Side-chain swaps in a minibinder for an aromatic ring-cleaving dioxygenase

The binder covers a surface of an aromatic ring-cleaving dioxygenase from Acetobacteraceae that runs from a largely nonpolar helix, across a loop bearing arginine and hydroxyl side chains, to strands rich in histidine. Three helices of the 90-residue minibinder meet this surface, and its C-terminal tail reaches the strands. Every structure and binding effect described here is computed, and none is measured.

Target sequence, possibly one domain of the protein: MDSQTFTPRRIDEIASYHAHVYFCADTMPCALALRAALSARFAVRVGRVHTSAVGPHSASMFQVAFETSLFSLFVPWLMLNRNGLSILVHPNTLHPQQDHARDSLWMGTPLPLRTENLPQTQPHADEAGQPNTTPDPNITI

Starting binder: GEEEEALELLQKATAAFAQKVYKKAEEKQEEDEDDDVDKKLIEELLNEEDMIELLKSNGLGSVLDYYTYDELKNAFKKVFTGDDDDDDYY

Each candidate is compared with the parent sequence, the best design up to that point. All swaps are in the binder.

1. Following Q19Y, Y89E and Y90R, the binder is predicted to bind far less tightly. In the parent, Q19 in helix 1 hydrogen-bonds to the backbone of target A25, while tail residues Y89 and Y90 lie against target H50, V54, G55 and L118. Replacing both rings with charges may spoil that packing, but no reliable pose emerges to confirm it.

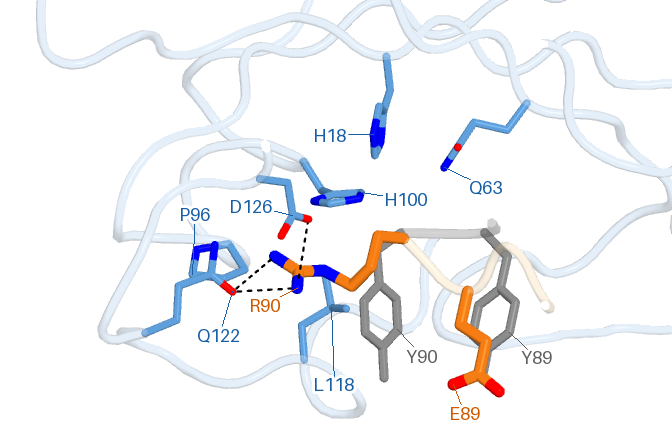
Y90R and Y89E near target H18, Q63, H100 and L118, with old side chains gray, new ones orange and target residues blue. Throughout, dashed lines are the polar contacts of just the one model drawn; some don't hold up in repeat predictions, and the text doesn't count them.

2. The A18V, Q19D and Y90N variant shows sharply reduced predicted binding. The parent's small A18 fits against target M28, where a branched valine could crowd, and aspartate and asparagine offer less reach than the residues they replace. These remain conjectures, since the candidate cannot be placed with confidence.

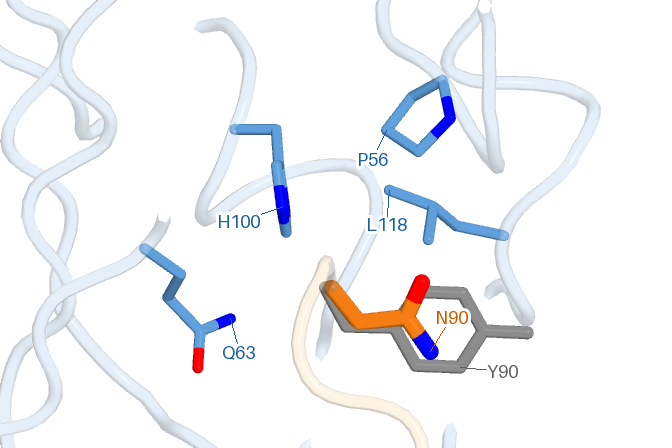
Y90N with target P56, Q63, H100 and L118.

3. For D36N, D88E and Y89F, the prediction is essentially no change from the parent. Position 36 in helix 2 loses its hydrogen bonds to target H50, T51 and S52, and E88 trades contacts with target G47, R48 and H50 for a backbone hydrogen bond to target Q63. F89 still covers target V54 and G55, suggesting that the hydroxyl is dispensable. A new salt bridge from binder D35 to target R48 may offset the losses. The parent stays.

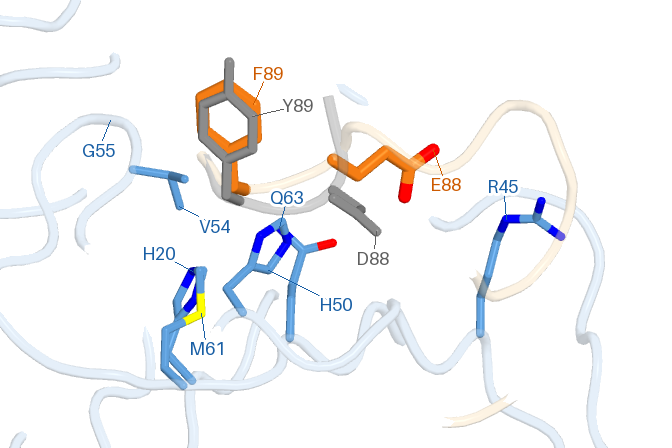
Y89F and D88E with target H50, V54, G55 and Q63.

4. With Y22R, D88R and Y89Q, modelled binding suffers severely. The parent's Y22 in helix 1 nestles among target F23, C24, A25, M28 and T51 and hydrogen-bonds to target S60, a setting seemingly ill suited to arginine. D88R also puts a positive charge where an acid pairs with target R48. Either could contribute, though there is no dependable pose to inspect.

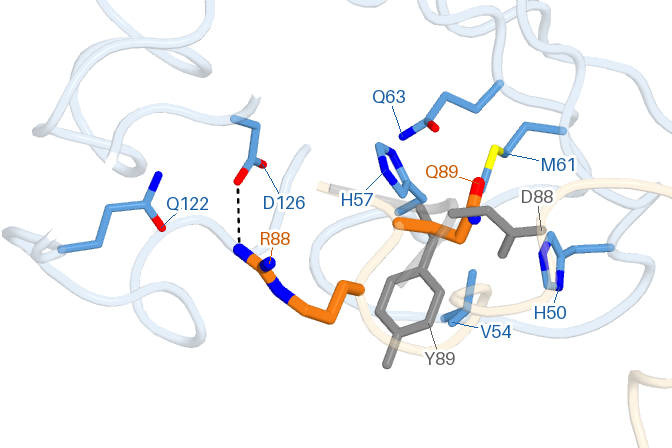
Y89Q and D88R with target H50, V54, H57 and Q63.

5. After Q19M, V79I and F80A, the binder is expected to hold the target far more weakly. Methionine cannot repeat Q19's hydrogen bond, and alanine removes the ring that helix 5 rests on target M28. The parent's V79 touches target L32 and V49, but the lack of a credible pose leaves the isoleucine's effect unknown.

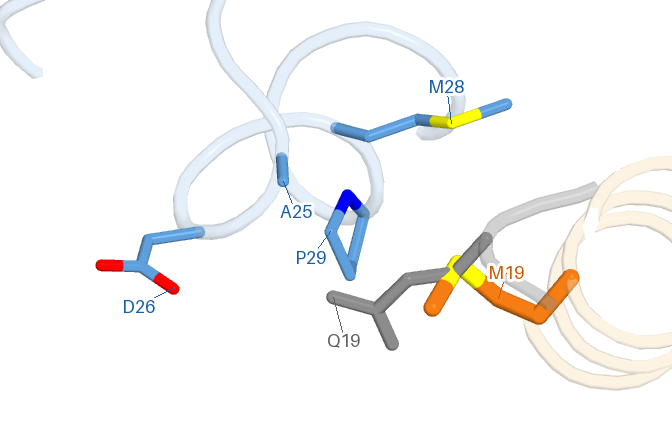
Q19M with target A25, D26, M28 and P29.

6. The D35N, F80M and D83E variant shows reduced computed binding. N35 hydrogen-bonds to target S52, previously held through the backbone, M80 reaches target V49 as well as M28, and E83 gains a salt bridge to target R45. Binder D36 stops packing against target H50, but these mostly favorable changes do not explain the decline.

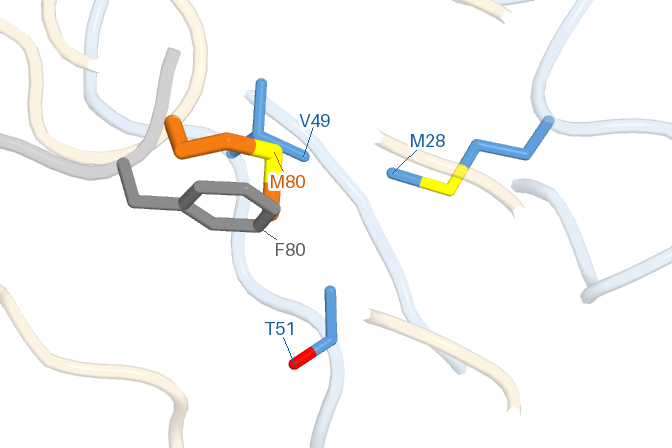
F80M with target M28, V49 and T51.

7. For F76Y, V79I and T81I, all in helix 5, the prediction is an improvement on the parent. Position 79 moves from target L32 to R35, keeps its packing on target V49 and adds a hydrogen bond between their backbones. Y76 has no lasting target contact, and I81 only grazes target R48. A better-seated helix is a plausible cause, although no single swap can be credited. All three are carried forward.

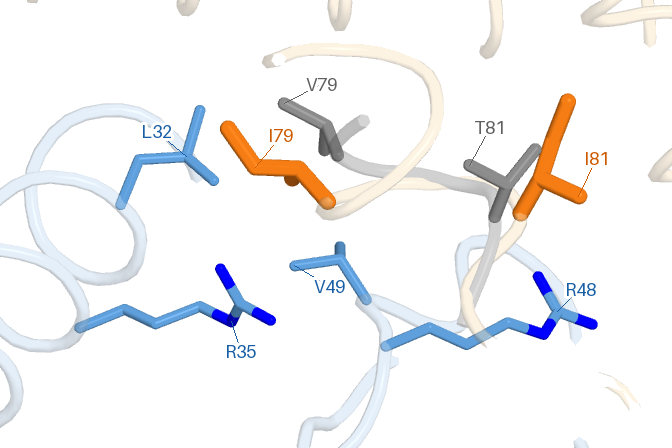
V79I and T81I with target L32, R35, R48 and V49.

8. With T14W, D35S and Y90L, predicted binding falls steeply. W14, for all its bulk, merely brushes target L32, as threonine did. S35 forfeits the salt bridge that D35 makes to target R48 in this parent. L90 loses packing on target L118 and backbone hydrogen bonds to target H20 and Q63, while gaining one to target H90. The lost charge pair and lost ring are both plausible causes.

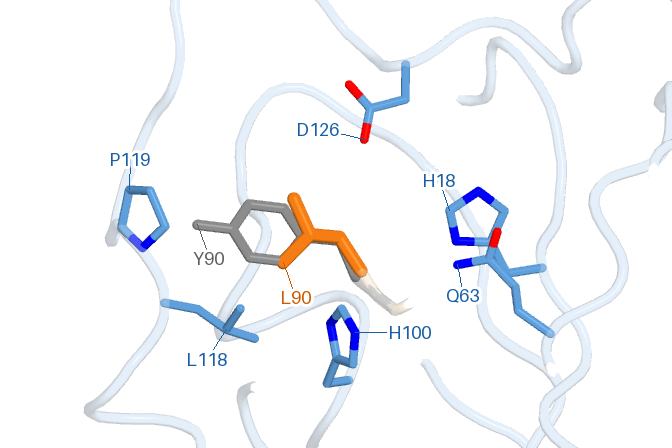
Y90L with target H18, Q63, H100 and L118.

9. Following K78F, Y89A and Y90F, the binder is expected to bind about as tightly as the parent, which is retained. F78, replacing a barely engaged lysine, finds target V46 and N132. A89 gives up target G55 but keeps V54 and the backbone hydrogen bond to H57. F90 preserves the tyrosine's contacts and adds target P56. The tail thus appears to rely substantially on its backbone.

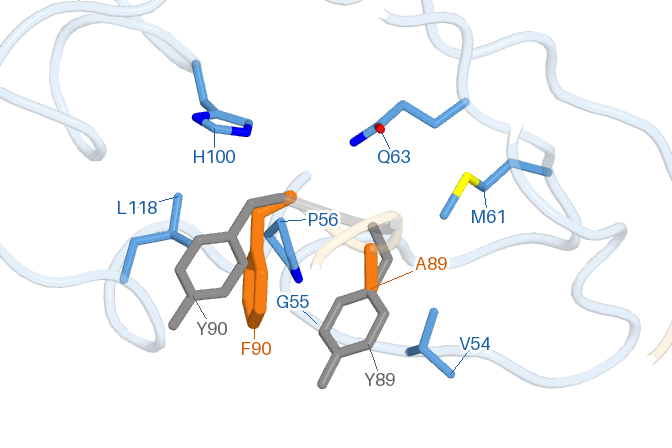
Y90F and Y89A with target V54, G55, P56 and L118.

10. The D88S variant shows virtually unchanged predicted binding. The aspartate touches target G47 and hydrogen-bonds to target H50 and the R48 backbone, whereas serine only skims target H18 and Q63. Because this swap stands alone, it suggests that those contacts bring little net benefit, perhaps because water serves the acid equally well. D88 remains.

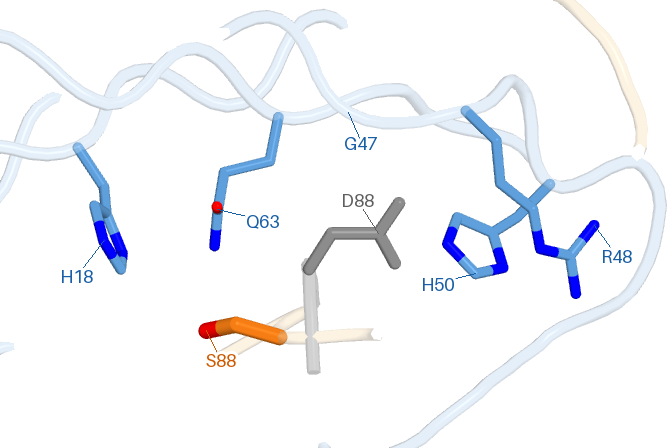
D88S with target H18, G47, R48, H50 and Q63.

11. For D35S, G82A and Y89M, the prediction is a step back from the parent. S35 again lacks the salt bridge to target R48, and binder K39 leaves that arginine too, although A82 now packs against it. M89 keeps the same contacts as the alanine of candidate 9, so suspicion falls more on position 35 or on the loss of a flexible loop glycine.

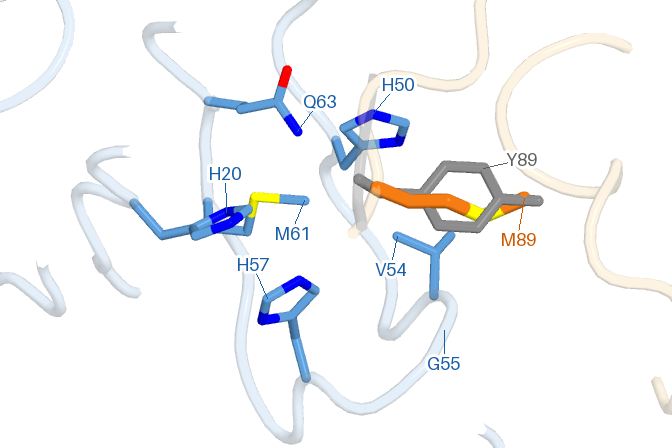
Y89M with target H50, V54, G55 and H57.

12. With V21E, Y22I and F80W, modelled binding deteriorates greatly. E21 abandons valine's contact with target T51. I22 retains target A25 and T51 but loses F23, M28 and the hydrogen bond to S60. W80 spreads over target M28, L32, V49 and T51, yet loses the backbone hydrogen bond to target R48. Extra bulk in helix 5 apparently fails to make up for these losses.

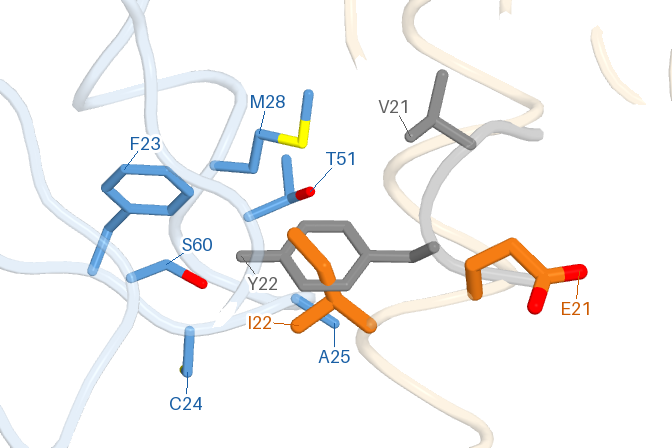
Y22I and V21E with target F23, A25, M28, T51 and S60.

13. After E4A, E33Y and D86E, the binder is predicted to bind more tightly. Position 4 stays clear of the target, and E86 keeps the aspartate's salt bridge to target R45. Y33 lays its ring against target S52, where glutamate only grazed target A53, and binder D38 shifts its hydrogen bond from target S52 to T51. The new packing may help, as may shedding two charges from a very acidic binder. All three swaps enter the parent sequence.

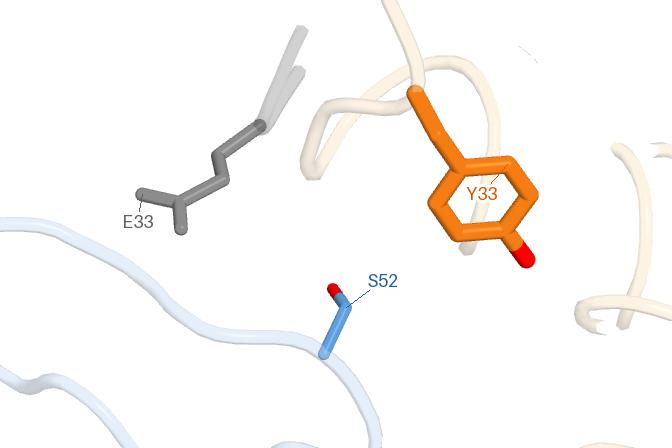
E33Y beside target S52, with the old binder laid onto the new pose.

14. The E30I, D38L and I79V variant shows greatly reduced computed binding. E30 has no persistent target contact to lose, but leucine cannot make D38's hydrogen bond to target T51, and valine shortens the side chain resting on target V49. No trustworthy pose is available to separate these effects.

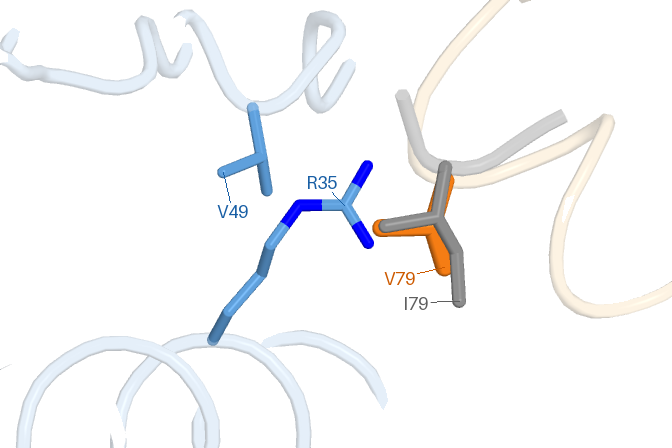
I79V with target R35 and V49.

15. For Q11L, the prediction is a gain over the parent. The glutamine in helix 1 scarcely reaches target A36, whereas leucine packs against both L32 and A36 on the target helix. Covering this nonpolar patch with a matching side chain probably explains the gain, which comes even though binder A15 and Q19 lose touch with target M28. L11 is carried forward.

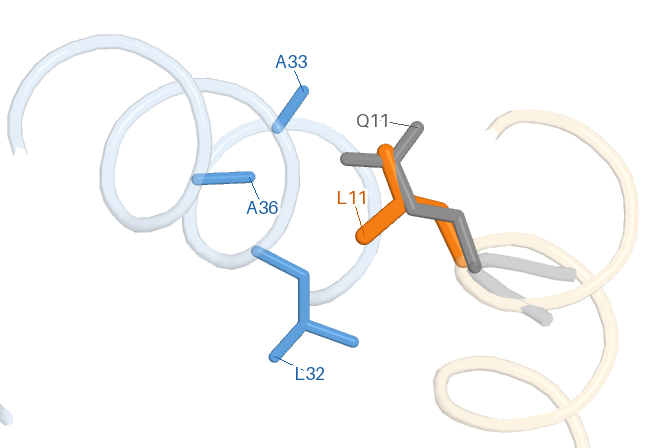
Q11L with target L32, A33 and A36.

16. With K78E alone, predicted binding weakens. The lysine is only marginally in touch with target R48, and the glutamate forms a salt bridge to target R35, while binder Y22 loses target C24. The contacts do not clearly account for the result, but they show that a new charge pair need not help.

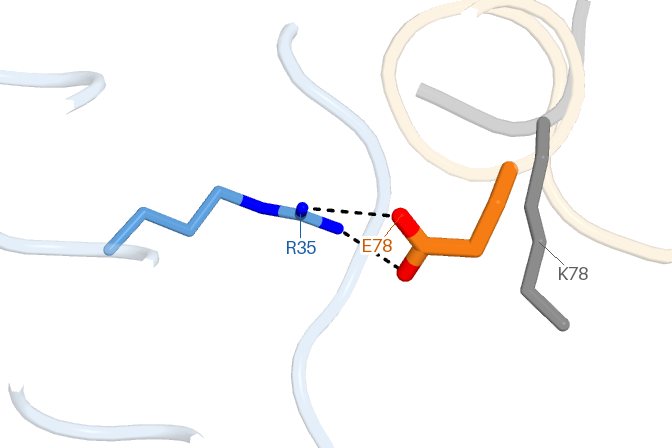
K78E with target R35.

17. Following K39G, the binder is expected to bind far less tightly. The swap removes a positive charge near target R48, which would ordinarily seem helpful, and glycine makes no stable contact. However, binder D35, D38 and F80 lose contacts with target V54, S52 and R48, respectively. Glycine may loosen helix 2 and so unsettle the surrounding interface.

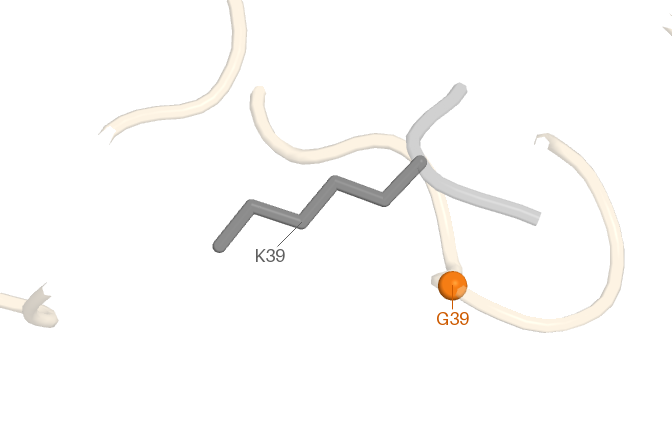
K39G, with the old binder laid onto the new pose and no target residue close enough to draw.

18. The D38Q, D88H and Y90T variant shows reduced modelled binding. Q38 keeps the hydrogen bond to target T51, and H88 loses aspartate's contacts, a loss tolerated in candidate 10. T90 still touches target L118 but loses P119 and the backbone hydrogen bonds to target H18, H20 and Q63, gaining one to H100. The displaced terminus is the likeliest cause.

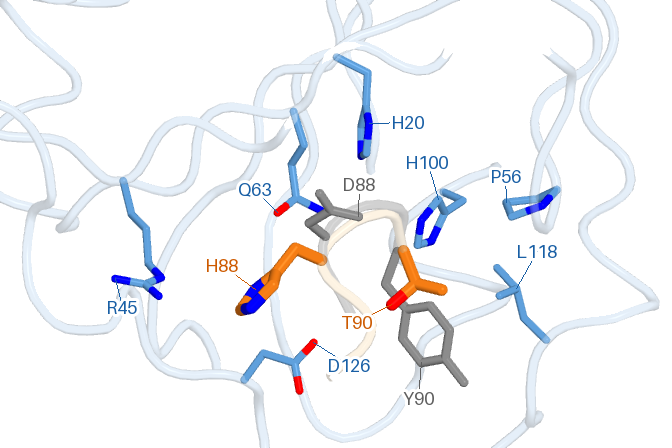
Y90T and D88H with target H20, R45, Q63, H100 and L118.

The best design overall is candidate 15, which carries E4A, Q11L, E33Y, F76Y, V79I, T81I and D86E. Its interface is modelled with confidence, and it is predicted to bind far better than the starting binder.

Final binder: GEEAEALELLLKATAAFAQKVYKKAEEKQEEDYDDDVDKKLIEELLNEEDMIELLKSNGLGSVLDYYTYDELKNAYKKIFIGDDDEDDYY

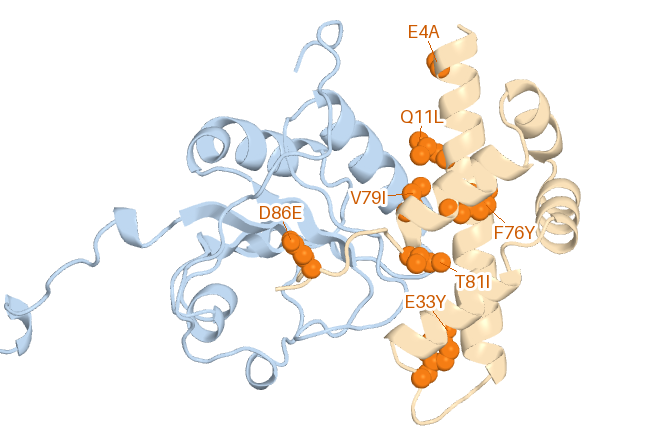
The final complex, with the target pale blue, the binder pale orange and side chains that differ from the start as orange spheres.

The predictions favor nonpolar cover for target M28, P29, L32 and A36, supplied by leucine at binder position 11 alongside the small A15 and A18. Nearby, they favor keeping Q19 and Y22 for hydrogen bonds to target A25 and S60. Along the target loop, the preferred binder offers I79 and F80 for packing and backbone bonds at R48 and V49, an acid at 35 for R48, and a hydrogen-bonding residue at 38 for T51. In the tail, they favor an aromatic residue at 90, with its backbone against the target's strand histidines, while 88 and 89 are more permissive. Much of this rests on combined swaps, including the cautions against removing the rings at 22 and 90. The clearest things to avoid, each tested alone, are glycine at binder position 39 and glutamate at 78.